Recognition of a Bacteroidales DUF4325 protein by an antibody Fv

The target was a DUF4325 domain-containing protein from Bacteroidales: MCTINIKEVLESQNSLPNAGKILYNTIVDAIASDDKVVANMEGVSSLPSVFLNVSIGKIIDEYDMETLKSHIMFSKITRHQADRLKDYLLRYNQSPRSVSELK

The starting binder was an antibody Fv: VH: EVQLVQSGAEVKKPGESLKISCKGSGYIFIQNPIGWVRQMPGKGLEWMGYINPFWDLKRYSEKFKVQVTISADKSISTAYLQWSSLKASDTAMYYCARDAVFISSLSEDYVWGQGTLVTVSS VL: DIVMTQTPLSLSVTPGQPASISCRSSQSLLTSSGNSLLHWYLQKPGQSPQLLIYEASNRASGVPDRFSGSGSGTDFTLKISRVEAEDVGVYYCMQTRSDPSTFGQGTKVEIK

Predicted structure:
């Protein structure tokens, strides 16, 4: 089980893509080692789409939704944060991703 | 304070259906998976399965996956364990547990329900 | 499923004496972070189980320091340095490394 503090990642990186890449790599490593990621959401004020696209969105694109659900849990998540993530994920429940978006 | 409050004891006959409940309070329900544990009279603890309410993800131990249904209603912070047709061998104490699925240094409360005794006899 | 095996299954202890319970898993419980996802519970008579030790060696909040856990990978030990009357009950090891989680058979501890 691998813990990642999302507030610290967002605050420590000079860009949202770099922050997202850290979360992405953490999840990829967990998939490879048959492990789970615990993403601590305490104190996170926003979840920008740029951050999500490069992290959990990229995992869905490269693997699938079931793989994402099986390898990440969110600790200390607020209802507002949960609503934001659910809203973001709706795009994957309603239509398949186009080939052009993968590359 | 984090609590899991289970529904009351049940006395049923073989072939009847049953749905027992586990209501969480004092925390945001989707934060943690809820697991179900069986304890047959005089026996040890058996892990049945869990639901992660955030993902609607269910996992069952192989022994139980065709015998019970695990579900949740997020709008009322309640998890459920359900049988379509009870057998006498289903007589047991049933616990729900929040942190028996996910235990780490980040866990602040290690909470189990009080148990629901289910008695199935002809 | 990961099989958890406890020994002994029953233990009778003179008050004030130490007790030791062993738990072995059929597969390694190590994560890439070096933690072992092995936990110890106590079920006192008539009560729900309560967590004693998490991740092999960490005491849960409010657990007396006479309880200690050790081990890594596949072999784990729970020790009670001085058994007291309130320590009577059934001790379970449990793993959360792989879905589904699994329990050991339990070790009943009694005062003689």
């Amino acid at each position: 089980m691998c813990t990642i503090n999302i507030k610290e990642v967002l605050e420590s990186q000079n860009s949202l893509p770099n922050a997202g890449k850290i979360l992405y790599n953490t999840i990829v490593d967990a998939i490879a080692s048959d492990d789970k990621v615990v993403a601590n959401m305490e104190g996170v004020s926003s979840l920008p789409s740029v951050f999500l696209n490069v992290s959990i969105g990229k995992i869905i694109d490269e693997y699938d939704m079931e793989t994402l659900k099986s390898h990440i849990m969110f600790s200390k998540i607020t209802r507002h944060q949960a609503d934001r993530l659910k809203d973001y994920l709706l795009r994957y429940n309603q239509s398949p991703r186009s080939v052009s978006e993968l590359k | 304070e984090v609590q899991l409050v289970q529904s009351g004891a049940e006395v049923k006959k073989p072939g009847e259906s049953l749905k027992i409940s586990c209501k969480g309070s004092g925390y945001i329900f989707i934060q943690n998976p809820i697991g179900w544990v069986r304890q047959m009279p005089g026996k040890g603890l058996e892990w049945m399965g869990y639901i992660n309410p955030f993902w609607d993800l269910k996992r069952y131990s192989e022994k139980f996956k065709v015998q019970v249904t695990i579900s949740a209603d997020k709008s009322i912070s309640t998890a459920y364990l359900q049988w379509s047709s009870l057998k006498a061998s289903d007589t047991a104490m049933y616990y729900c547990a929040r942190d028996a699925v996910f235990i780490s240094s980040l866990s602040e409360d290690y909470v189990w329900g009080q148990g629901t005794l289910v008695t199935v006899s002809s | 499923d990961i099989v958890m095996t406890q020994t002994p299954l029953s233990l009778s202890v003179t008050p004030g004496q130490p007790a030791s319970i062993s738990c072995r898993s059929s597969q390694s419980l190590l994560t890439s972070s070096g933690n072992s996802l092995l936990h110890w519970y106590l079920q006192k008579p008539g009560q729900s189980p309560q967590l004693l030790i998490y991740e092999a060696s960490n005491r849960a909040s409010g657990v007396p320091d006479r309880f200690s856990g050790s081990g890594s990978g596949t072999d784990f030990t729970l020790k009670i340095s001085r058994v007291e009357a309130e320590d009577v009950g059934v001790y379970y090891c449990m793993q959360t490394r792989s879905d589904p989680s699994t329990f050991g058979q339990g070790t009943k501890v009694e005062i003689k």

The site spanned the target's N-terminus, the segment from Ser33 to Asn40, and the helices and strand between Met65 and Leu89. It mixed nonpolar side chains, such as Met73 and Phe74, with charged ones, such as Lys36 and Glu66.

Binder residues are prefixed VH or VL, unprefixed residues belong to the target, and numbering is sequential along each chain. All structures and outcomes here were computed predictions, not laboratory measurements. Each design was made from, and compared with, the best one so far, called the template.

Design 1. The swap VH Leu57Gln replaced a CDR-H2 leucine that grazed Glu66, Lys69 and Ser70. Predicted binding was weaker. The glutamine rested against Lys69, and VL Ser33 gained a hydrogen bond to the Met1 backbone, so the contacts did not readily explain the loss.

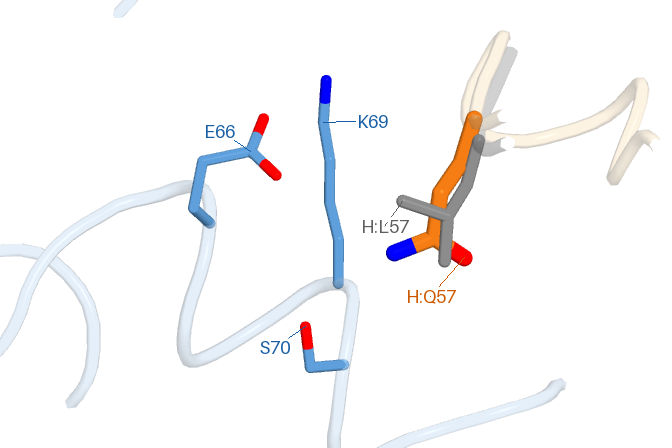
VH Leu57Gln near Glu66, Lys69 and Ser70, with the old side chain gray, the new one orange and target residues blue. Each close-up shows one of several predicted models, with close polar atoms joined by dashes; a bond that most other predictions lack is treated as absent in the text.

Design 2. VH Trp55Phe changed a CDR-H2 tryptophan that lay against Leu68, Lys69, Ile72, Phe74 and Leu89 and hydrogen-bonded to the Ile72 backbone. The modelled interaction got weaker. The phenylalanine bonded to Lys69 through its own backbone but lost Leu68, Phe74 and the Ile72 bond, probably because its ring is smaller and lacks the indole NH.

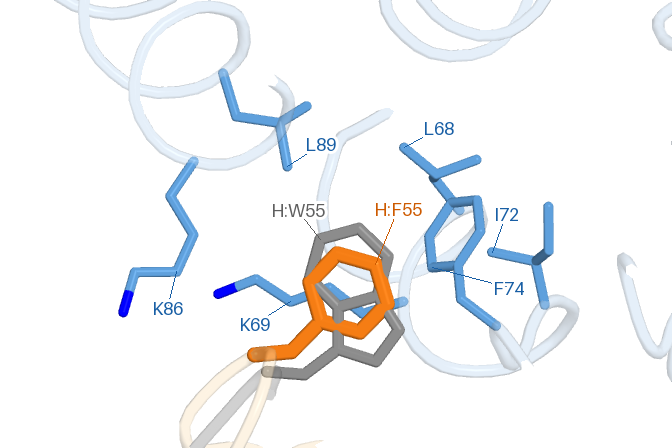
VH Trp55Phe among Leu68, Lys69, Ile72, Phe74 and Leu89.

Design 3. VH Phe54Leu altered the neighboring residue, whose ring met Phe74, Ala82, Leu85 and Lys86 while its backbone hydrogen-bonded to Lys86. The predicted loss was large. The complex could not be modelled with confidence, suggesting that leucine, though hydrophobic, could not stand in for the broad aromatic face.

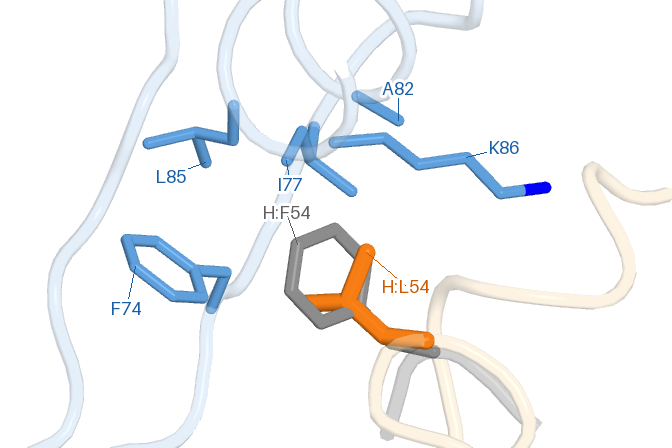
VH Phe54Leu beside Phe74, Ala82, Leu85 and Lys86.

Design 4. VL Leu37Gln replaced a CDR-L1 leucine in contact with Met1. The swap was predicted to boost binding, and this design became the template. Glutamine kept the Met1 contact, and VH Leu106 settled against Thr3. An amide may have suited the polar surroundings of the chain terminus better.

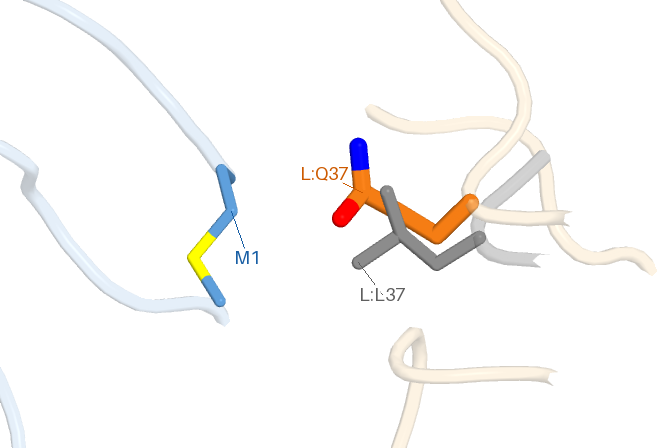
VL Leu37Gln next to Met1.

Design 5. VH Trp55Phe was tried on the new template, where the tryptophan had the same partners as before. Predicted binding was again weaker. Phe74 stayed in contact this time, leaving the missing Leu68 contact and Ile72 hydrogen bond as the likelier causes.

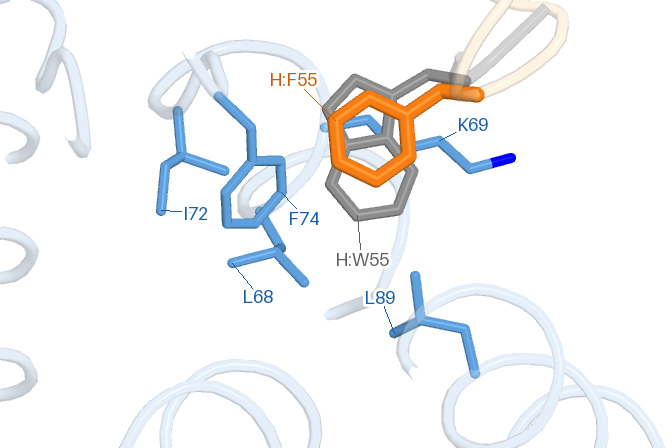
VH Trp55Phe with Leu68, Lys69, Ile72, Phe74 and Leu89.

Design 6. VH Asn52Trp and VL Ser33Ile changed two marginal residues, the first skimming Met73 and the second Met1 and Cys2. The design was expected to be a much weaker binder, and no reliable pose emerged. The added bulk may not have fitted, though neither swap could be blamed separately.

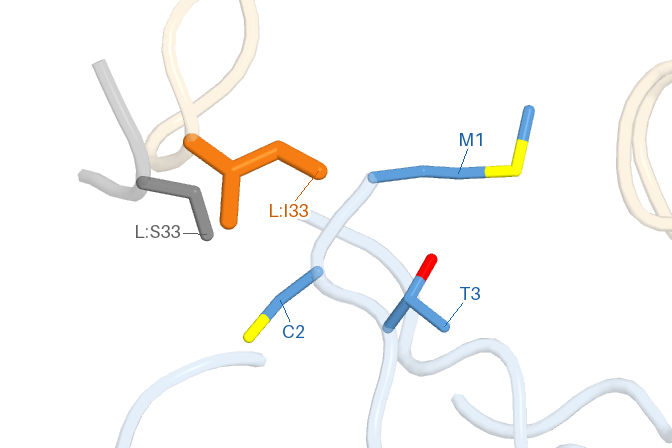
VL Ser33Ile near Met1, Cys2 and Thr3.

Design 7. VL Asp99Asn neutralized a CDR-L3 aspartate that formed a salt bridge with Lys36. The result was a predicted loss. Asparagine made no lasting target contact, and a new hydrogen bond from VL Asn35 to the Met1 backbone did not compensate. Since the swap nearly preserved shape, charge was probably what mattered.

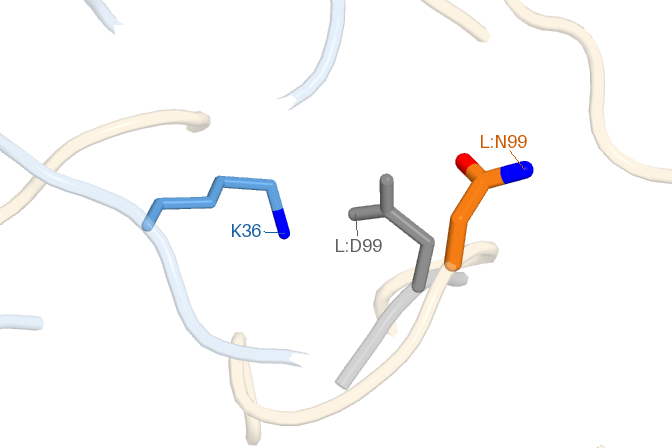
VL Asp99Asn beside Lys36.

Design 8. VL Arg97Tyr replaced a CDR-L3 arginine that hydrogen-bonded to the backbone of Ser33 and Asp34. The modelled interaction got much weaker, and the binder's placement became uncertain. Arginine can donate hydrogen bonds to adjacent carbonyls at once, an arrangement that tyrosine presumably could not reproduce.

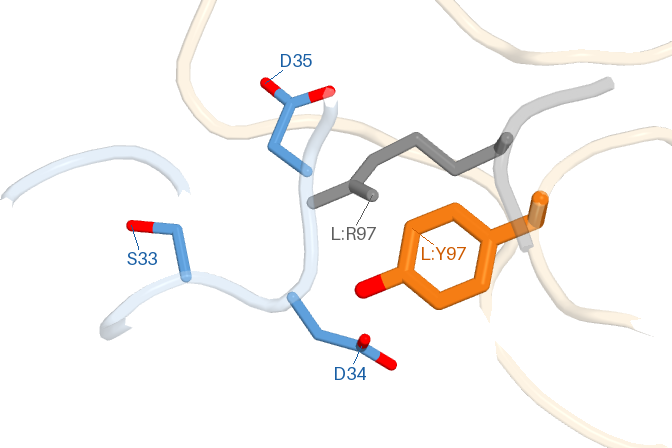
VL Arg97Tyr near the target's Ser33, Asp34 and Asp35.

Design 9. VH Trp55Leu changed the tryptophan bonded to Ile72, while VH Phe102Trp enlarged a CDR-H3 ring lying on Met1 and Met73. Together they were predicted to diminish binding sharply, leaving no dependable pose. Earlier results made the removal of VH Trp55 a plausible cause, but the effects were not separated.

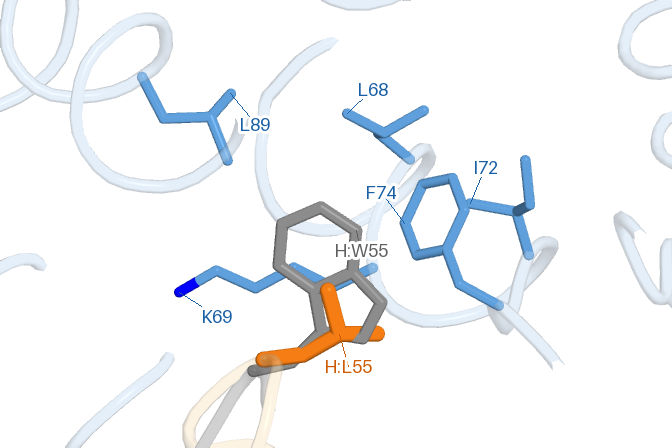
VH Trp55Leu laid onto the earlier design's pose, with Leu68, Lys69, Ile72, Phe74 and Leu89.

Design 10. VH Ile28Leu exchanged a CDR-H1 isoleucine touching Thr78 for its isomer. Predicted binding was stronger, and the swap joined VL Leu37Gln in the template. Leucine reached Ile77 and Arg79 as well as Thr78, and VH Trp55 gained a hydrogen bond to the Lys69 backbone. Branching farther from the main chain probably let the side chain cover more of this surface.

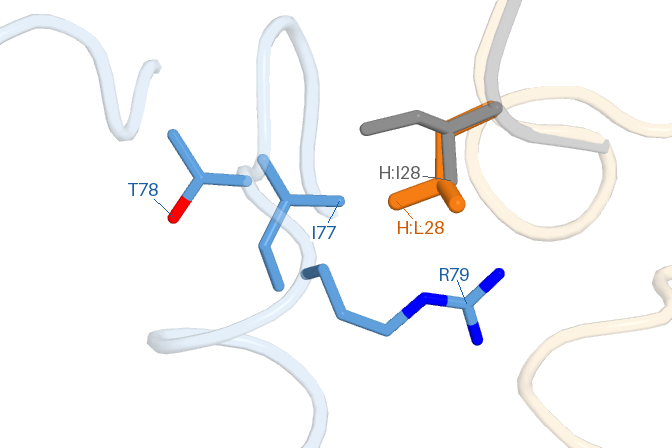
VH Ile28Leu alongside Ile77, Thr78 and Arg79.

Design 11. VH Trp55Phe now replaced a tryptophan bonded to the backbones of both Lys69 and Ile72. Once more there was a predicted loss. Those bonds disappeared along with the Leu68 and Leu89 contacts, although the residue's own backbone bonded to Lys69. On every template, phenylalanine had given up Leu68 and the Ile72 bond, pointing to the indole's reach and its donor group.

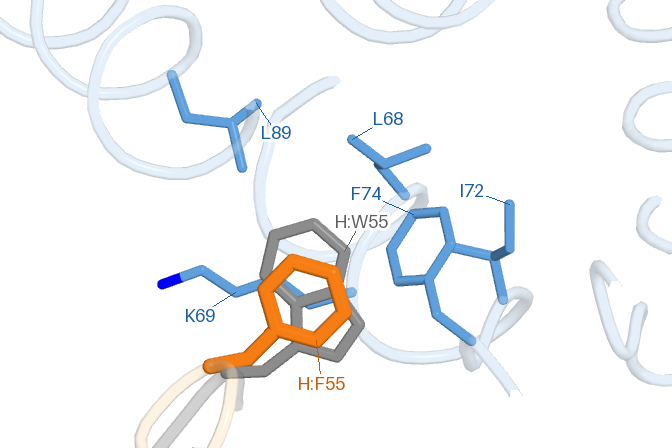
VH Trp55Phe amid Leu68, Lys69, Ile72, Phe74 and Leu89.

Design 12. VL Arg97Tyr was repeated on this template, where the arginine still held the backbone of Ser33 and Asp34. Predicted binding was much weaker. Tyrosine only brushed those residues. New contacts of VH Ser104 with Met1, VL Ser32 with Ser33, and VL Ser33 with Cys2 apparently could not offset the lost hydrogen bonds.

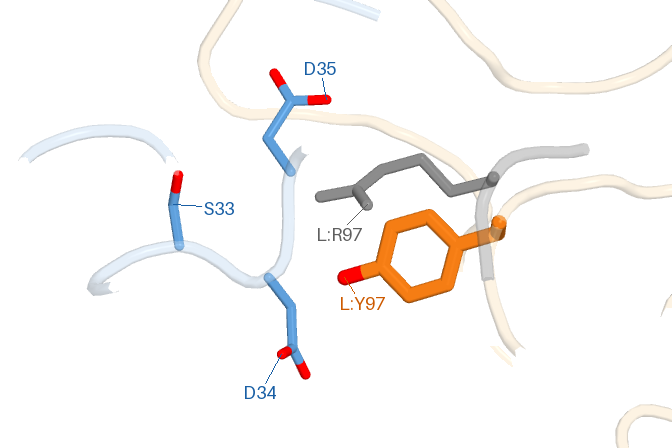
VL Arg97Tyr beside the target's Ser33, Asp34 and Asp35.

Design 13. VH Asp56Arg reversed the charge of a CDR-H2 residue in glancing contact with Glu101. The predicted loss was large. The pose shifted, the arginine just reached Lys103, and VH Trp55 lost its bond to the Lys69 backbone. A long cationic side chain may have unsettled a loop that bound between Lys69 and Lys86.

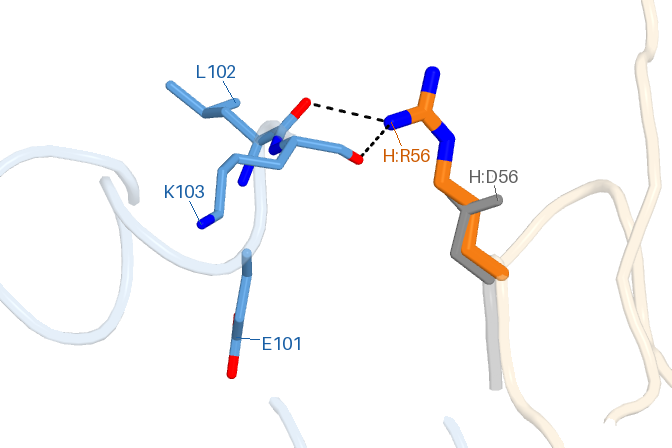
VH Asp56Arg near Glu101, Leu102 and Lys103.

Design 14. VH Phe102Trp, at a ring touching Met1, Val38 and Met73, was paired with VL Asp99Asn, at the salt bridge to Lys36. The modelled interaction got far weaker. The tryptophan traded Val38 for Lys36, while the salt bridge and the bond from VH Trp55 to the Lys69 backbone both vanished. The missing charge probably contributed, as in design 7, but the tryptophan's share was unknown.

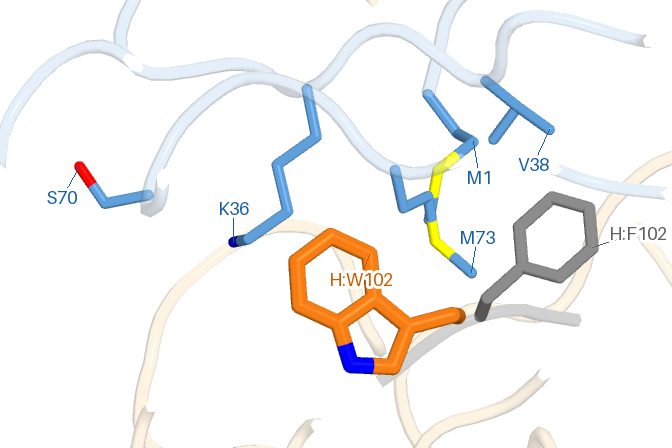
VH Phe102Trp among Met1, Lys36, Val38, Ser70 and Met73.

Design 15. VH Leu57Asp replaced a leucine that by now rested on Ser70. The design was expected to be a weaker binder. Aspartate sat near the similarly charged Glu66, and VH Trp55 lost its bond to the Lys69 backbone. Repulsion may have played a part, but neutral glutamine had also lost ground, suggesting a broader preference for a nonpolar side chain.

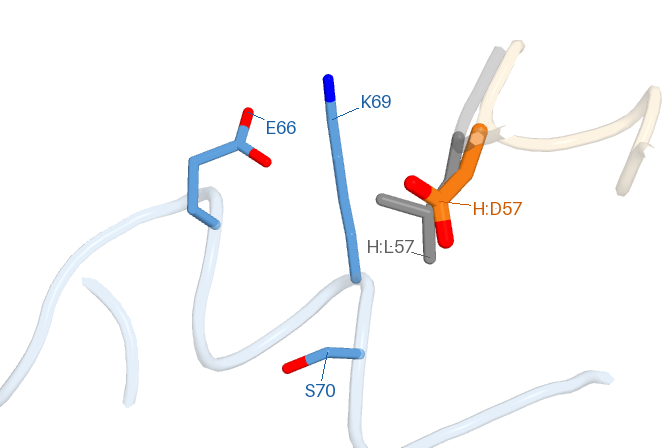
VH Leu57Asp beside Glu66, Lys69 and Ser70.

Design 16. VH Pro33Tyr changed a CDR-H1 proline that sat against Met73. The swap was predicted to diminish binding greatly. Tyrosine still touched Met73, so the contacts gave no explanation. Proline's compact, rigid ring may have helped shape the loop.

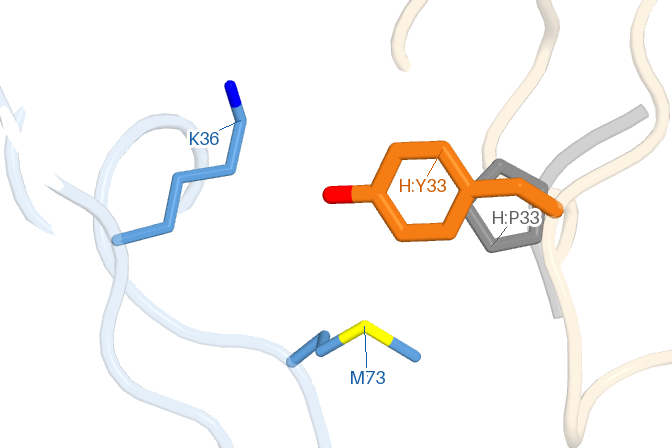
VH Pro33Tyr with Lys36 and Met73.

Design 17. VH Val101Pro and VH Phe102Trp changed adjacent CDR-H3 residues, a valine that scarcely reached Met1 and the ring on Met1, Val38 and Met73. The pair gave a predicted gain, and both entered the template. Proline had no persistent target contact, while tryptophan left Val38 and spread across Met1, Lys36, Ser70, His71, Ile72 and Met73. VL Ser32 gained a hydrogen bond to Ser33, VL Ser33 met Cys2, and VH Trp55 now bonded to Lys69 through its own backbone. Proline may have braced the loop to seat the larger ring, but neither swap was tested alone.

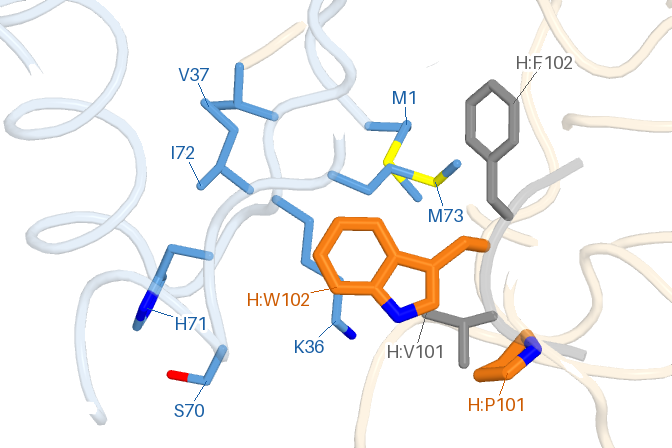
VH Val101Pro and VH Phe102Trp near Met1, Lys36, Ser70, His71, Ile72 and Met73.

Design 18. VH Phe54Asp replaced the ring lodged among Phe74, Ala82, Leu85 and Lys86, and VL Ser33Lys replaced a serine that touched Cys2 and hydrogen-bonded to Asp35. Predicted binding was far weaker, with no trustworthy pose. Burying a carboxylate in a largely nonpolar patch was probably costly, although the lysine may also have contributed.

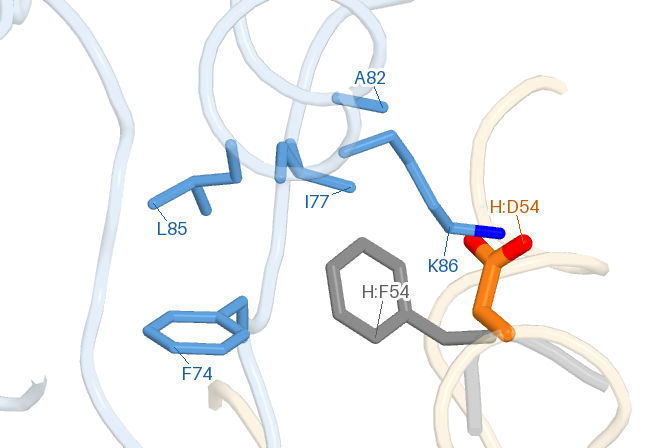
VH Phe54Asp laid onto the earlier design's pose, with Phe74, Ala82, Leu85 and Lys86.

Design 17 was the best overall and was expected to be a much stronger binder than the starting Fv. It carried VL Leu37Gln, VH Ile28Leu, VH Val101Pro and VH Phe102Trp, and its interface was predicted with confidence.

Its sequence was: VH: EVQLVQSGAEVKKPGESLKISCKGSGYLFIQNPIGWVRQMPGKGLEWMGYINPFWDLKRYSEKFKVQVTISADKSISTAYLQWSSLKASDTAMYYCARDAPWISSLSEDYVWGQGTLVTVSS VL: DIVMTQTPLSLSVTPGQPASISCRSSQSLLTSSGNSQLHWYLQKPGQSPQLLIYEASNRASGVPDRFSGSGSGTDFTLKISRVEAEDVGVYYCMQTRSDPSTFGQGTKVEIK

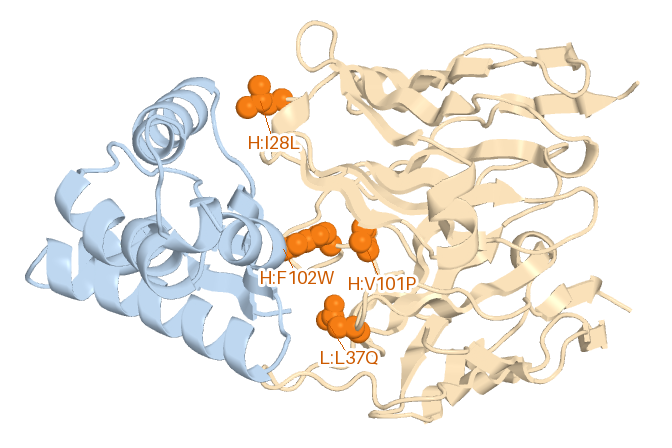
The whole final complex, with the target pale blue, the binder pale orange and the side chains that differ from the start as orange spheres.

Against this target, the predictions favored an aromatic core supplied by VH. It comprised VH Phe54 against Phe74 and the helix bearing Leu85, VH Trp55 reaching Leu68 and bonding to the Ile72 backbone, and a large ring over Met1 and Met73. In that last role, VH Trp102 was favored when paired with VH Pro101. Around the core, the preferred residues were VH Leu28 along Ile77 to Arg79, compact VH Pro33 on Met73, and nonpolar VH Leu57. VH Leu106 added packing on the strands and VH Glu108 a salt bridge to Lys76, though neither was varied.

From VL, the predictions favored polar recognition: the hydrogen-bond donors of VL Arg97 for the backbone of Ser33 and Asp34, the negative charge of VL Asp99 for Lys36, and VL Gln37 beside Met1. They disfavored shrinking the CDR-H2 aromatics, making VH Leu57 polar, reversing the charge of VH Asp56, neutralizing VL Asp99, putting tyrosine in place of VH Pro33 or VL Arg97, and enlarging VH Asn52 and VL Ser33 together.